Design review of a nanobody against the sulfur reduction protein DsrE

The target is the bacterial sulfur reduction protein DsrE: MSTVLITLREGPYGSEMPFTALKLAGTILAEHPQTAVRLFLVSDAVHCAVDQQTPPEGWPNIGEMLRDVIARGAEVKLCVTCVKARGLTYIPLIPGAGIGSMSDFSDWTVTSDRVISL

The starting binder is a nanobody of 121 residues: EVQLVESGGGLVQAGGSLRLSCAASGRTDSIRYMGWFRQAPGKERTFVARITLSVSGTYYADSVKGRFTISRDNAKNTVYLQMNSLKPEDTAIYYCAALVYSKGRPPEMYWGQGTQVTVSS

Folding the sequences together gives this model.
């Protein structure tokens, strides 16, 4: 069994990277079911986990993609400092998304077999 | 550590149903998800279904969608696999699996001893 950490730095709808990261996570979960998938969201990427996202019709819904990978077994944490800096401390997050410290990020980085930054 | 005990396997005719159970004990508060894999004779162990305990999210292999349902009890220490419309192709040893989070170490997959399911024509 292997563990993949995907770190995501860019916010939804201003970059393709959140879509790519979530597509990768979902594809790993589907095609490599014994692989553990971790997502650590930093900087503007913490916005990907805000609940109730309603992008324009025809756009991929990044919030729903995140909800889906969590339901399929991905573990998701948001940088606590990044959340606080953006005023998101009390904003509802997608169920299953958690808050992580730099200690959590460090732990995940050194205990994952592969680290991918997007 | 985590121990997993499967039960409910057996012989059933094609078209029939079986319900498998998996009871978890030990460090159950560290379990991220529980699920089922199966291994037919001479083949690799393949994914069947899993349930992510924090959100009760389910995910199924394409070959069992619509026929199998994974669920859990209120205590979150036992998961079930309801297998309906069974086919001879479903014949395999079914293994319960649990993904366990350990701080400071990689996640670990724990396995049960397996329970035989045999589907006769």
């Amino acid at each position: 069994m292997s563990t993949v950490l995907i770190t995501l730095r860019e916010g939804p709808y201003g970059s393709e990277m959140p879509f790519t990261a979530l597509k990768l996570a979902g594809t790993i979960l589907a095609e490599h079911p014994q692989t553990a998938v971790r997502l650590f969201l930093v900087s503007d990427a913490v916005h990907c986990a805000v609940d109730q996202q309603t992008p324009p019709e025809g756009w991929p819904n990044i919030g729903e993609m995140l909800r889906d990978v969590i339901a399929r077994g991905a573990e998701v944490k948001l940088c606590v400092t990044c959340v606080k800096a953006r005023g998101l401390t009390y904003i509802p997050l997608i169920p299953g998304a958690g808050i992580g410290s730099m200690s959590d990020f460090s732990d995940w980085t050194v205990t994952s077999d592969r680290v991918i930054s997007l | 550590e985590v121990q997993l005990v499967e039960s409910g396997g057996g012989l059933v005719q094609a078209g029939g149903s079986l319900r498998l159970s998996c009871a978890a004990s030990g460090r159950t508060d560290s379990i991220r998800y529980m699920g089922w894999f199966r291994q037919a004779p001479g083949k690799e162990r393949t994914f069947v279904a899993r349930i992510t305990l924090s959100v009760s999210g389910t995910y199924y292999a394409d070959s069992v969608k619509g026929r199998f349902t994974i669920s859990r009890d209120n205590a979150k220490n036992t998961v079930y696999l309801q297998m309906n419309s069974l086919k001879p192709e479903d014949t395999a040893i079914y293994y319960c699996a649990a993904l366990v989070y350990s701080k400071g170490r990689p996640p670990e997959m724990y396995w049960g001893q397996g329970t035989q399911v045999t589907v006769s024509s």

Numbering runs sequentially along each chain and follows no antibody convention. All structures and outcomes here are computed predictions, and real binding may differ.

The site centres on two target loops, Pro33 to Thr35 and the turn around Gly73, with their neighbouring helices and strands. In the starting design, the binder's CDR2 residues Arg50 and Thr52 hydrogen bond to backbone here, while framework residues Phe37, Phe47 and Trp111 cover target Pro33 and Gln34. CDR3 reaches across target Met1, Ala36 and Arg38 to Asp107. Each candidate is made from, and compared with, the best design so far, called the parent sequence.

Should V55H and G104R be adopted, the target is predicted to be held far more weakly. In the parent, CDR2 Val55 rests against target Ile70 and Pro95, and the backbone of CDR3 Gly104 hydrogen bonds to target Asp107. The candidate has no reliable binding pose. A polar histidine may suit that hydrophobic patch poorly, or arginine may disturb CDR3, but the effects cannot be separated. Neither is kept.

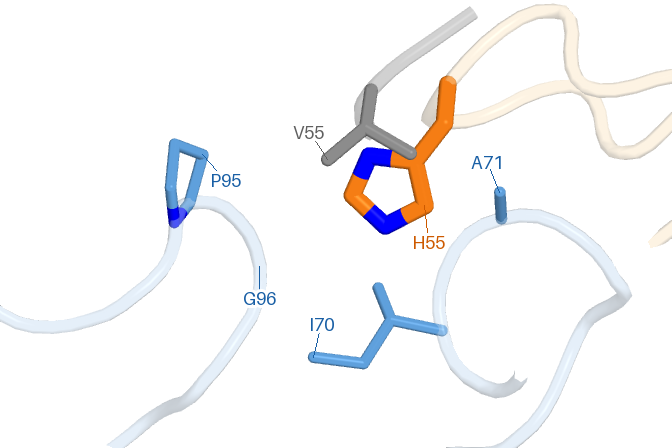
V55H beside target Ile70 and Pro95, with the old side chain gray, the new one orange and target residues blue. Throughout, dashed lines are the polar contacts of just the one model drawn; only those that persist from model to model count as bonds in the text.

The candidate with R32H and Y33R, both in CDR1, far outperforms the parent sequence in predicted binding. Arg32 lay against target Glu75; histidine keeps that contact and adds a hydrogen bond to the backbone of target Gly73. Tyr33 only grazed the target, whereas arginine hydrogen bonds to the backbone of target Pro33 and Thr35. Elsewhere, binder Met109 gains contact with target Gln34, and binder Arg50 loses its bond to target Pro33. Supplying donors to exposed loop carbonyls plausibly explains the gain, though the credit belongs to the pair. Both are carried forward.

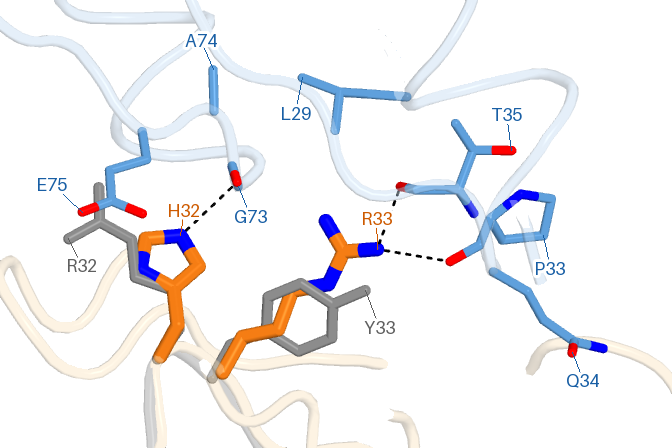
R32H and Y33R with target Pro33, Thr35, Gly73 and Glu75.

The binder with R33K and R50K is expected to bind far less avidly than the parent sequence. Between them, these arginines bond to the backbone of target Leu29, Pro33, Thr35 and Arg72, and with lysines the binder cannot be placed with confidence. Charge is conserved, which suggests that at least one position needs the reach and flat array of donors that arginine offers. The arginines stay.

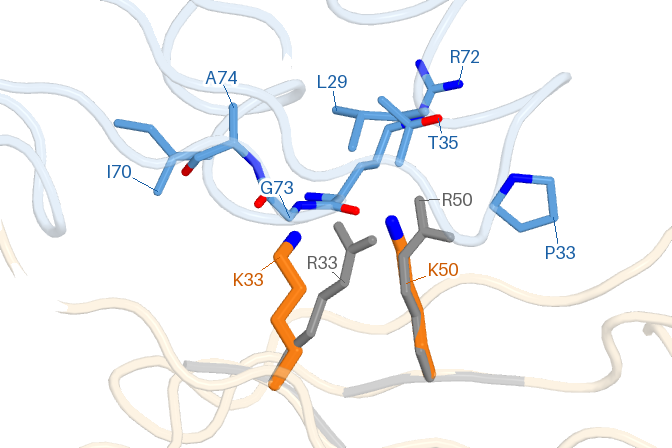
R33K and R50K laid onto the parent's pose, near target Leu29, Pro33, Thr35 and Arg72.

For T58K with G104L, the computed call is binding greatly weakened relative to the parent sequence. CDR2 Thr58 only brushes target Ala71, while Gly104 makes its backbone bond to target Asp107. No dependable pose emerges, so there are no new contacts to show which substitution is responsible. Both are dropped.

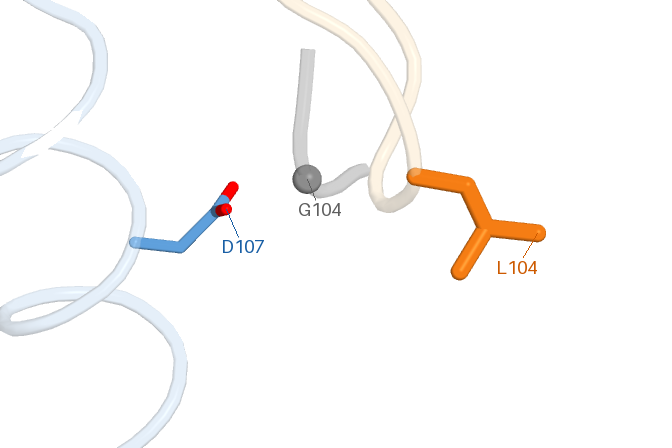
G104L laid onto the parent's pose, beside target Asp107.

The next change is G104Y alone, and its predicted effect is a much looser hold. Tyrosine retains the backbone hydrogen bond to target Asp107, so the contacts do not explain the loss. Glycine can adopt backbone angles that other residues find costly, and CDR3 may rely on that freedom. The parent is retained.

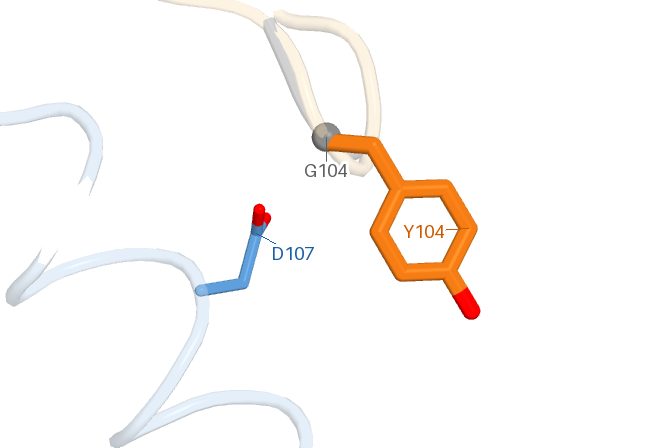
G104Y beside target Asp107.

By the model's reckoning, the candidate with K103Q and G104K is a far weaker binder than the parent sequence. Binder Lys103 lightly touches target Ser103, Asp104 and Asp107. Moving the positive charge one place along CDR3 keeps it near this acidic helix in principle, but yields no credible pose. Losing the glycine again is a plausible cause, although K103Q may contribute. Neither is adopted.

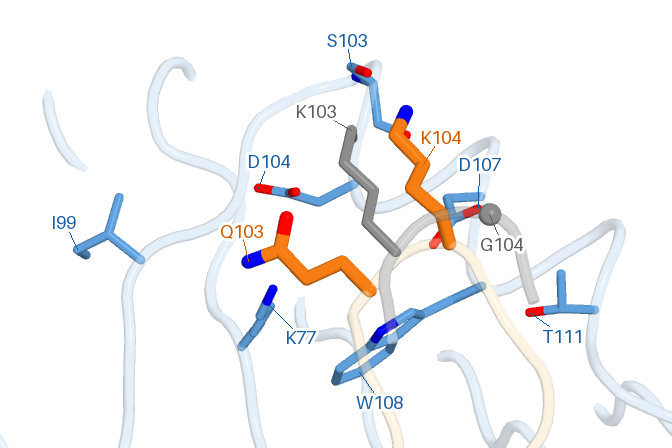
K103Q and G104K laid onto the parent's pose, near target Ser103, Asp104 and Asp107.

With Y101E in place, the target is predicted to be held more tightly. CDR3 Tyr101 lay against target Glu75. Glutamate keeps that contact and forms a salt bridge with target Arg38. It also puts a negative charge close to Glu75, but the new attraction appears to outweigh the repulsion. Y101E joins the parent sequence.

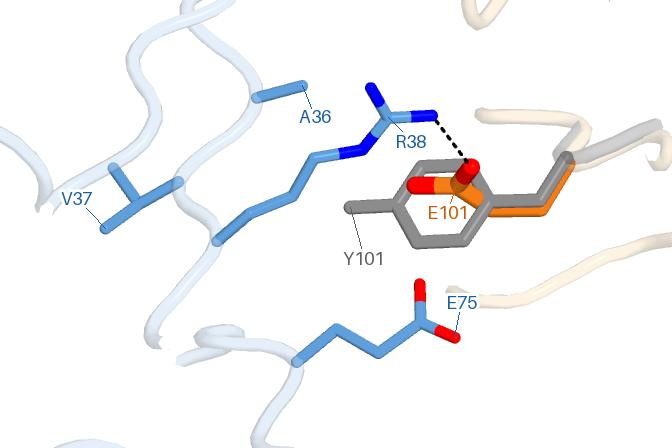
Y101E with target Arg38 and Glu75.

In modelled binding, the Y59R candidate falls far short of the parent sequence. CDR2 Tyr59 lies against target Ala30 and Arg72, and its replacement leaves the complex without a convincing arrangement. Arginine removes the aromatic surface and would bring a positive charge toward Arg72, either of which could account for the loss. Tyr59 stays.

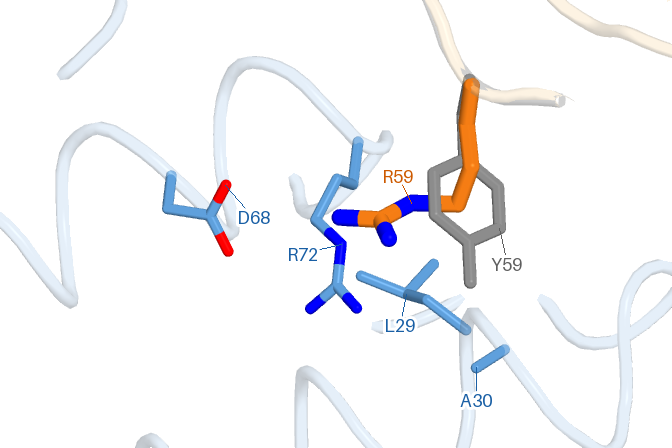
Y59R laid onto the parent's pose, near target Ala30 and Arg72.

The binder with G57Y and R105H is expected to bind much less avidly than the parent sequence. CDR2 Gly57 hardly reached target Ala71, whereas tyrosine contacts target Arg67, Ile70 and Ala71 and hydrogen bonds to Arg67. CDR3 position 105 remains marginal. Binder Arg50 regains its bond to target Pro33, but binder Thr52 loses its backbone bonds to target Ala71 and Gly73, along with its packing against Gly73. The new ring may win its contacts by shifting the rest of CDR2, though it is not tested alone. The pair is set aside.

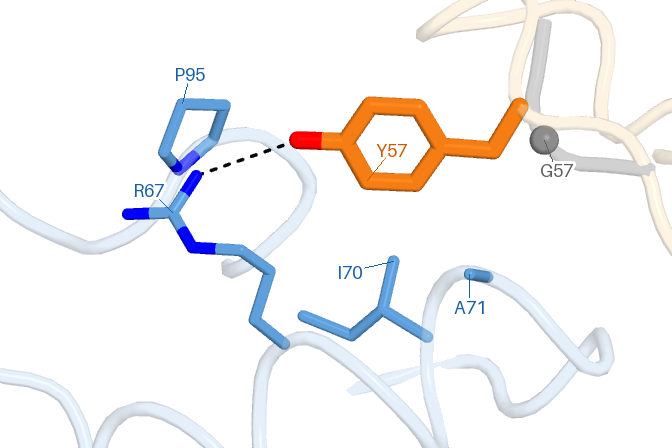
G57Y with target Arg67, Ile70 and Ala71.

For P107Y with M109L, the prediction is sharply weakened binding. In CDR3, Pro107 sits against target strand residues Thr3, Ala36 and Arg38, and Met109 against target Met1 and Gln34. The candidate cannot be positioned reliably. Tyrosine may be too large for the place of a compact, rigid proline, or branched leucine may fit less well than flexible methionine. The parent stands.

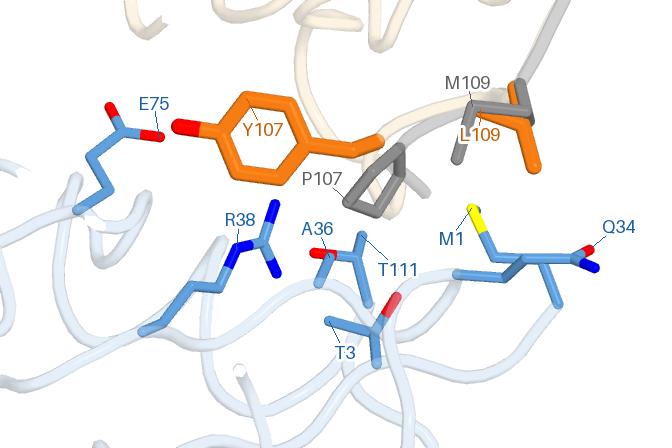
P107Y and M109L laid onto the parent's pose, near target Met1, Thr3, Gln34, Ala36 and Arg38.

Combining R33M with G57V makes the modelled hold far looser. Methionine cannot donate the hydrogen bonds that Arg33 makes to target Pro33 and Thr35, and valine adds bulk near target Ala71. Either could matter, and there is no trustworthy pose to distinguish them. Both are discarded.

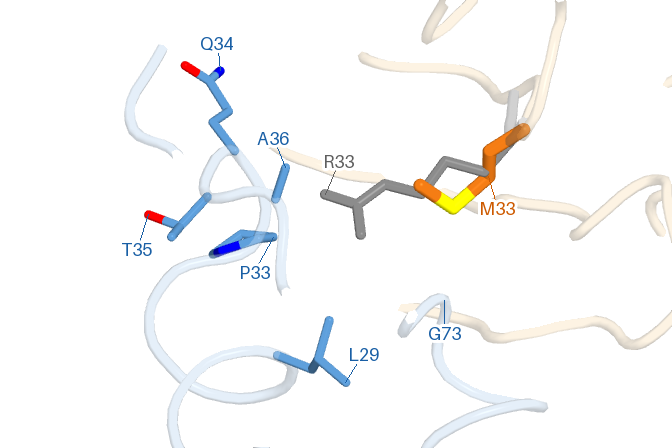
R33M with target Pro33, Gln34 and Thr35.

The model rates the candidate with R33V and K103A a far weaker binder than the parent sequence. Valine cannot replace Arg33's bonds to the target backbone, and alanine removes the salt bridge that Lys103 makes with target Asp104 in the current parent. The pose becomes uncertain, possibly through both losses, and neither substitution is kept.

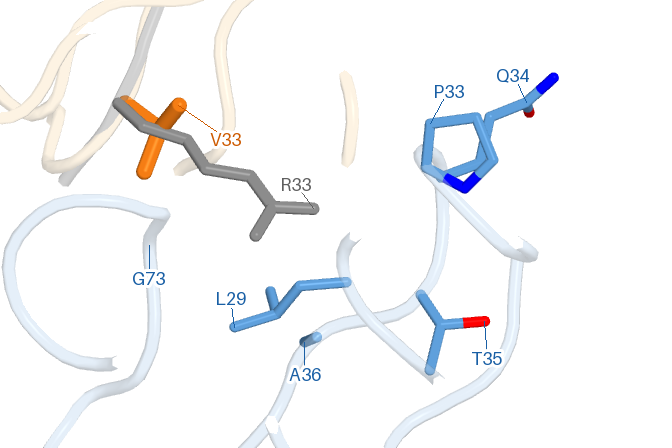
R33V laid onto the parent's pose, near target Pro33 and Thr35.

Should G104L be adopted alone, the target is expected to be held far more weakly. In this parent, Gly104 only skims target Asp107 and Thr111, yet leucine leaves no well-defined complex. Taken with G104Y, this points to a need for glycine's flexibility or small size more than for any particular contact. Gly104 stays.

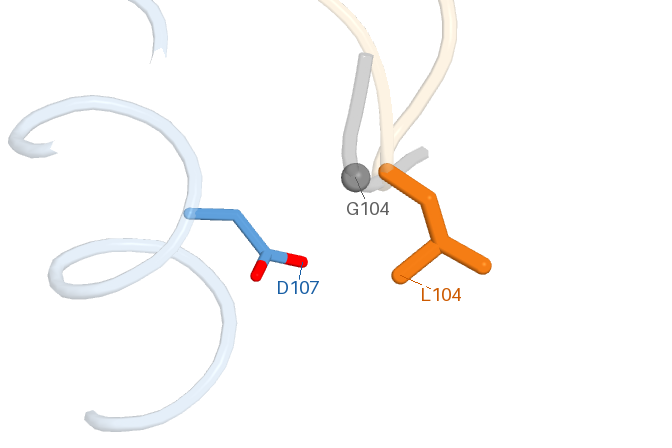
G104L superimposed on the parent's pose, next to target Asp107.

The R33Y candidate underperforms the parent sequence in predicted binding by a wide margin. Restoring the original tyrosine removes arginine's bonds to target Pro33 and Thr35, and no reliable pose remains. Because His32 is still present, this isolates Arg33 as important in the current design, without showing how much His32 adds. Arg33 is retained.

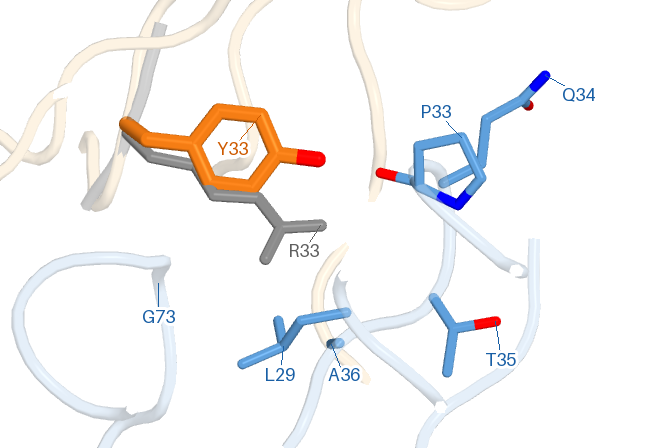
R33Y laid onto the parent's pose, near target Pro33, Thr35 and Gly73.

The binder with T52V is predicted to bind more avidly than the parent sequence. Thr52 hydrogen bonded to the backbone of target Ala71 and Gly73. Valine, similar in shape but lacking the hydroxyl, only brushes target Ile70 through Gly73, while binder Arg50 recovers its bond to the backbone of target Pro33. The contacts do not readily explain a net gain, though valine may let CDR2 settle more favorably. T52V is carried forward.

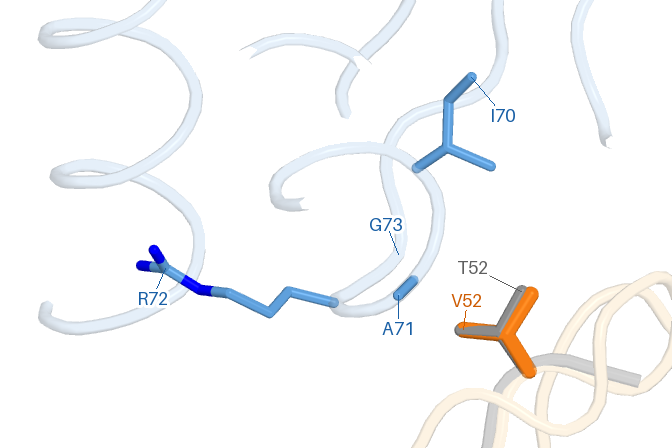
T52V with target Ile70, Ala71, Arg72 and Gly73.

For T58S, the computed call is binding essentially unchanged relative to the parent sequence. Serine, like threonine, makes only glancing contact with target Ala71, so the missing methyl group probably matters little. A backbone bond from binder Gly104 to target Asp107, present in this parent, is lost without evident cost. The parent keeps Thr58.

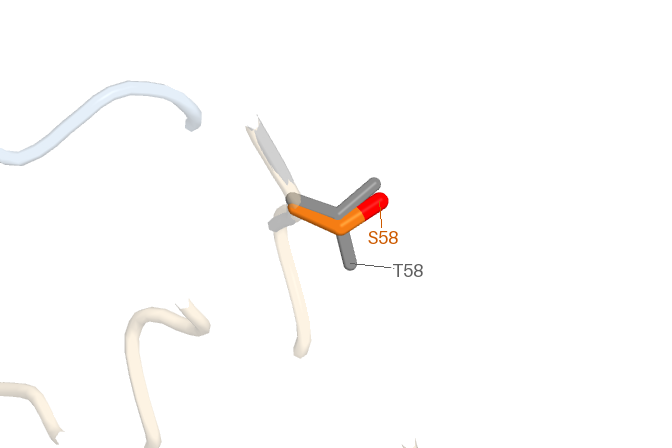
T58S, with no target residue close enough to be drawn.

The best design overall carries R32H, Y33R, T52V and Y101E. Its interface is modelled with confidence, and it is predicted to bind far better than the starting nanobody.

Its sequence is: EVQLVESGGGLVQAGGSLRLSCAASGRTDSIHRMGWFRQAPGKERTFVARIVLSVSGTYYADSVKGRFTISRDNAKNTVYLQMNSLKPEDTAIYYCAALVESKGRPPEMYWGQGTQVTVSS

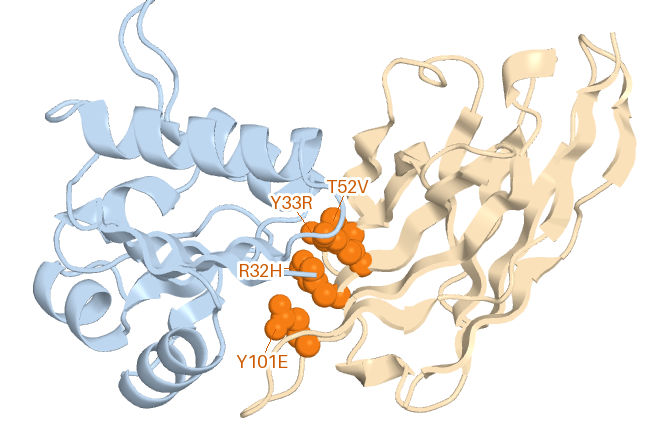
The final complex, with the target pale blue, the binder pale orange and side chains that differ from the start as orange spheres.

Against this target, the predictions favor a binder that donates hydrogen bonds to the exposed backbone around target Pro33 and Gly73. Binder Arg33 has the clearest support, with His32 and Arg50 bonding alongside it. Charged side chains match partners on the CDR3 side, where binder Glu101 meets target Arg38 and binder Lys103 meets target Asp104. Packing comes from the binder's Tyr59, Val55, Leu99, Pro106, Pro107 and Met109, and from its framework aromatics over target Pro33 and Gln34. Valine is favored over threonine at binder position 52, and position 58 accepts threonine or serine.

The predictions disfavor large side chains in place of binder Gly104, arginine at 59 and tyrosine at 33. Lysines at 33 and 50, added bulk at 57 and the changes at 55, 107 and 109 also fare poorly, though only paired substitutions support those cautions. Overall, they favor keeping the binder's loop glycines and its backbone-binding arginines, and judging any new contact by what happens to its neighbours.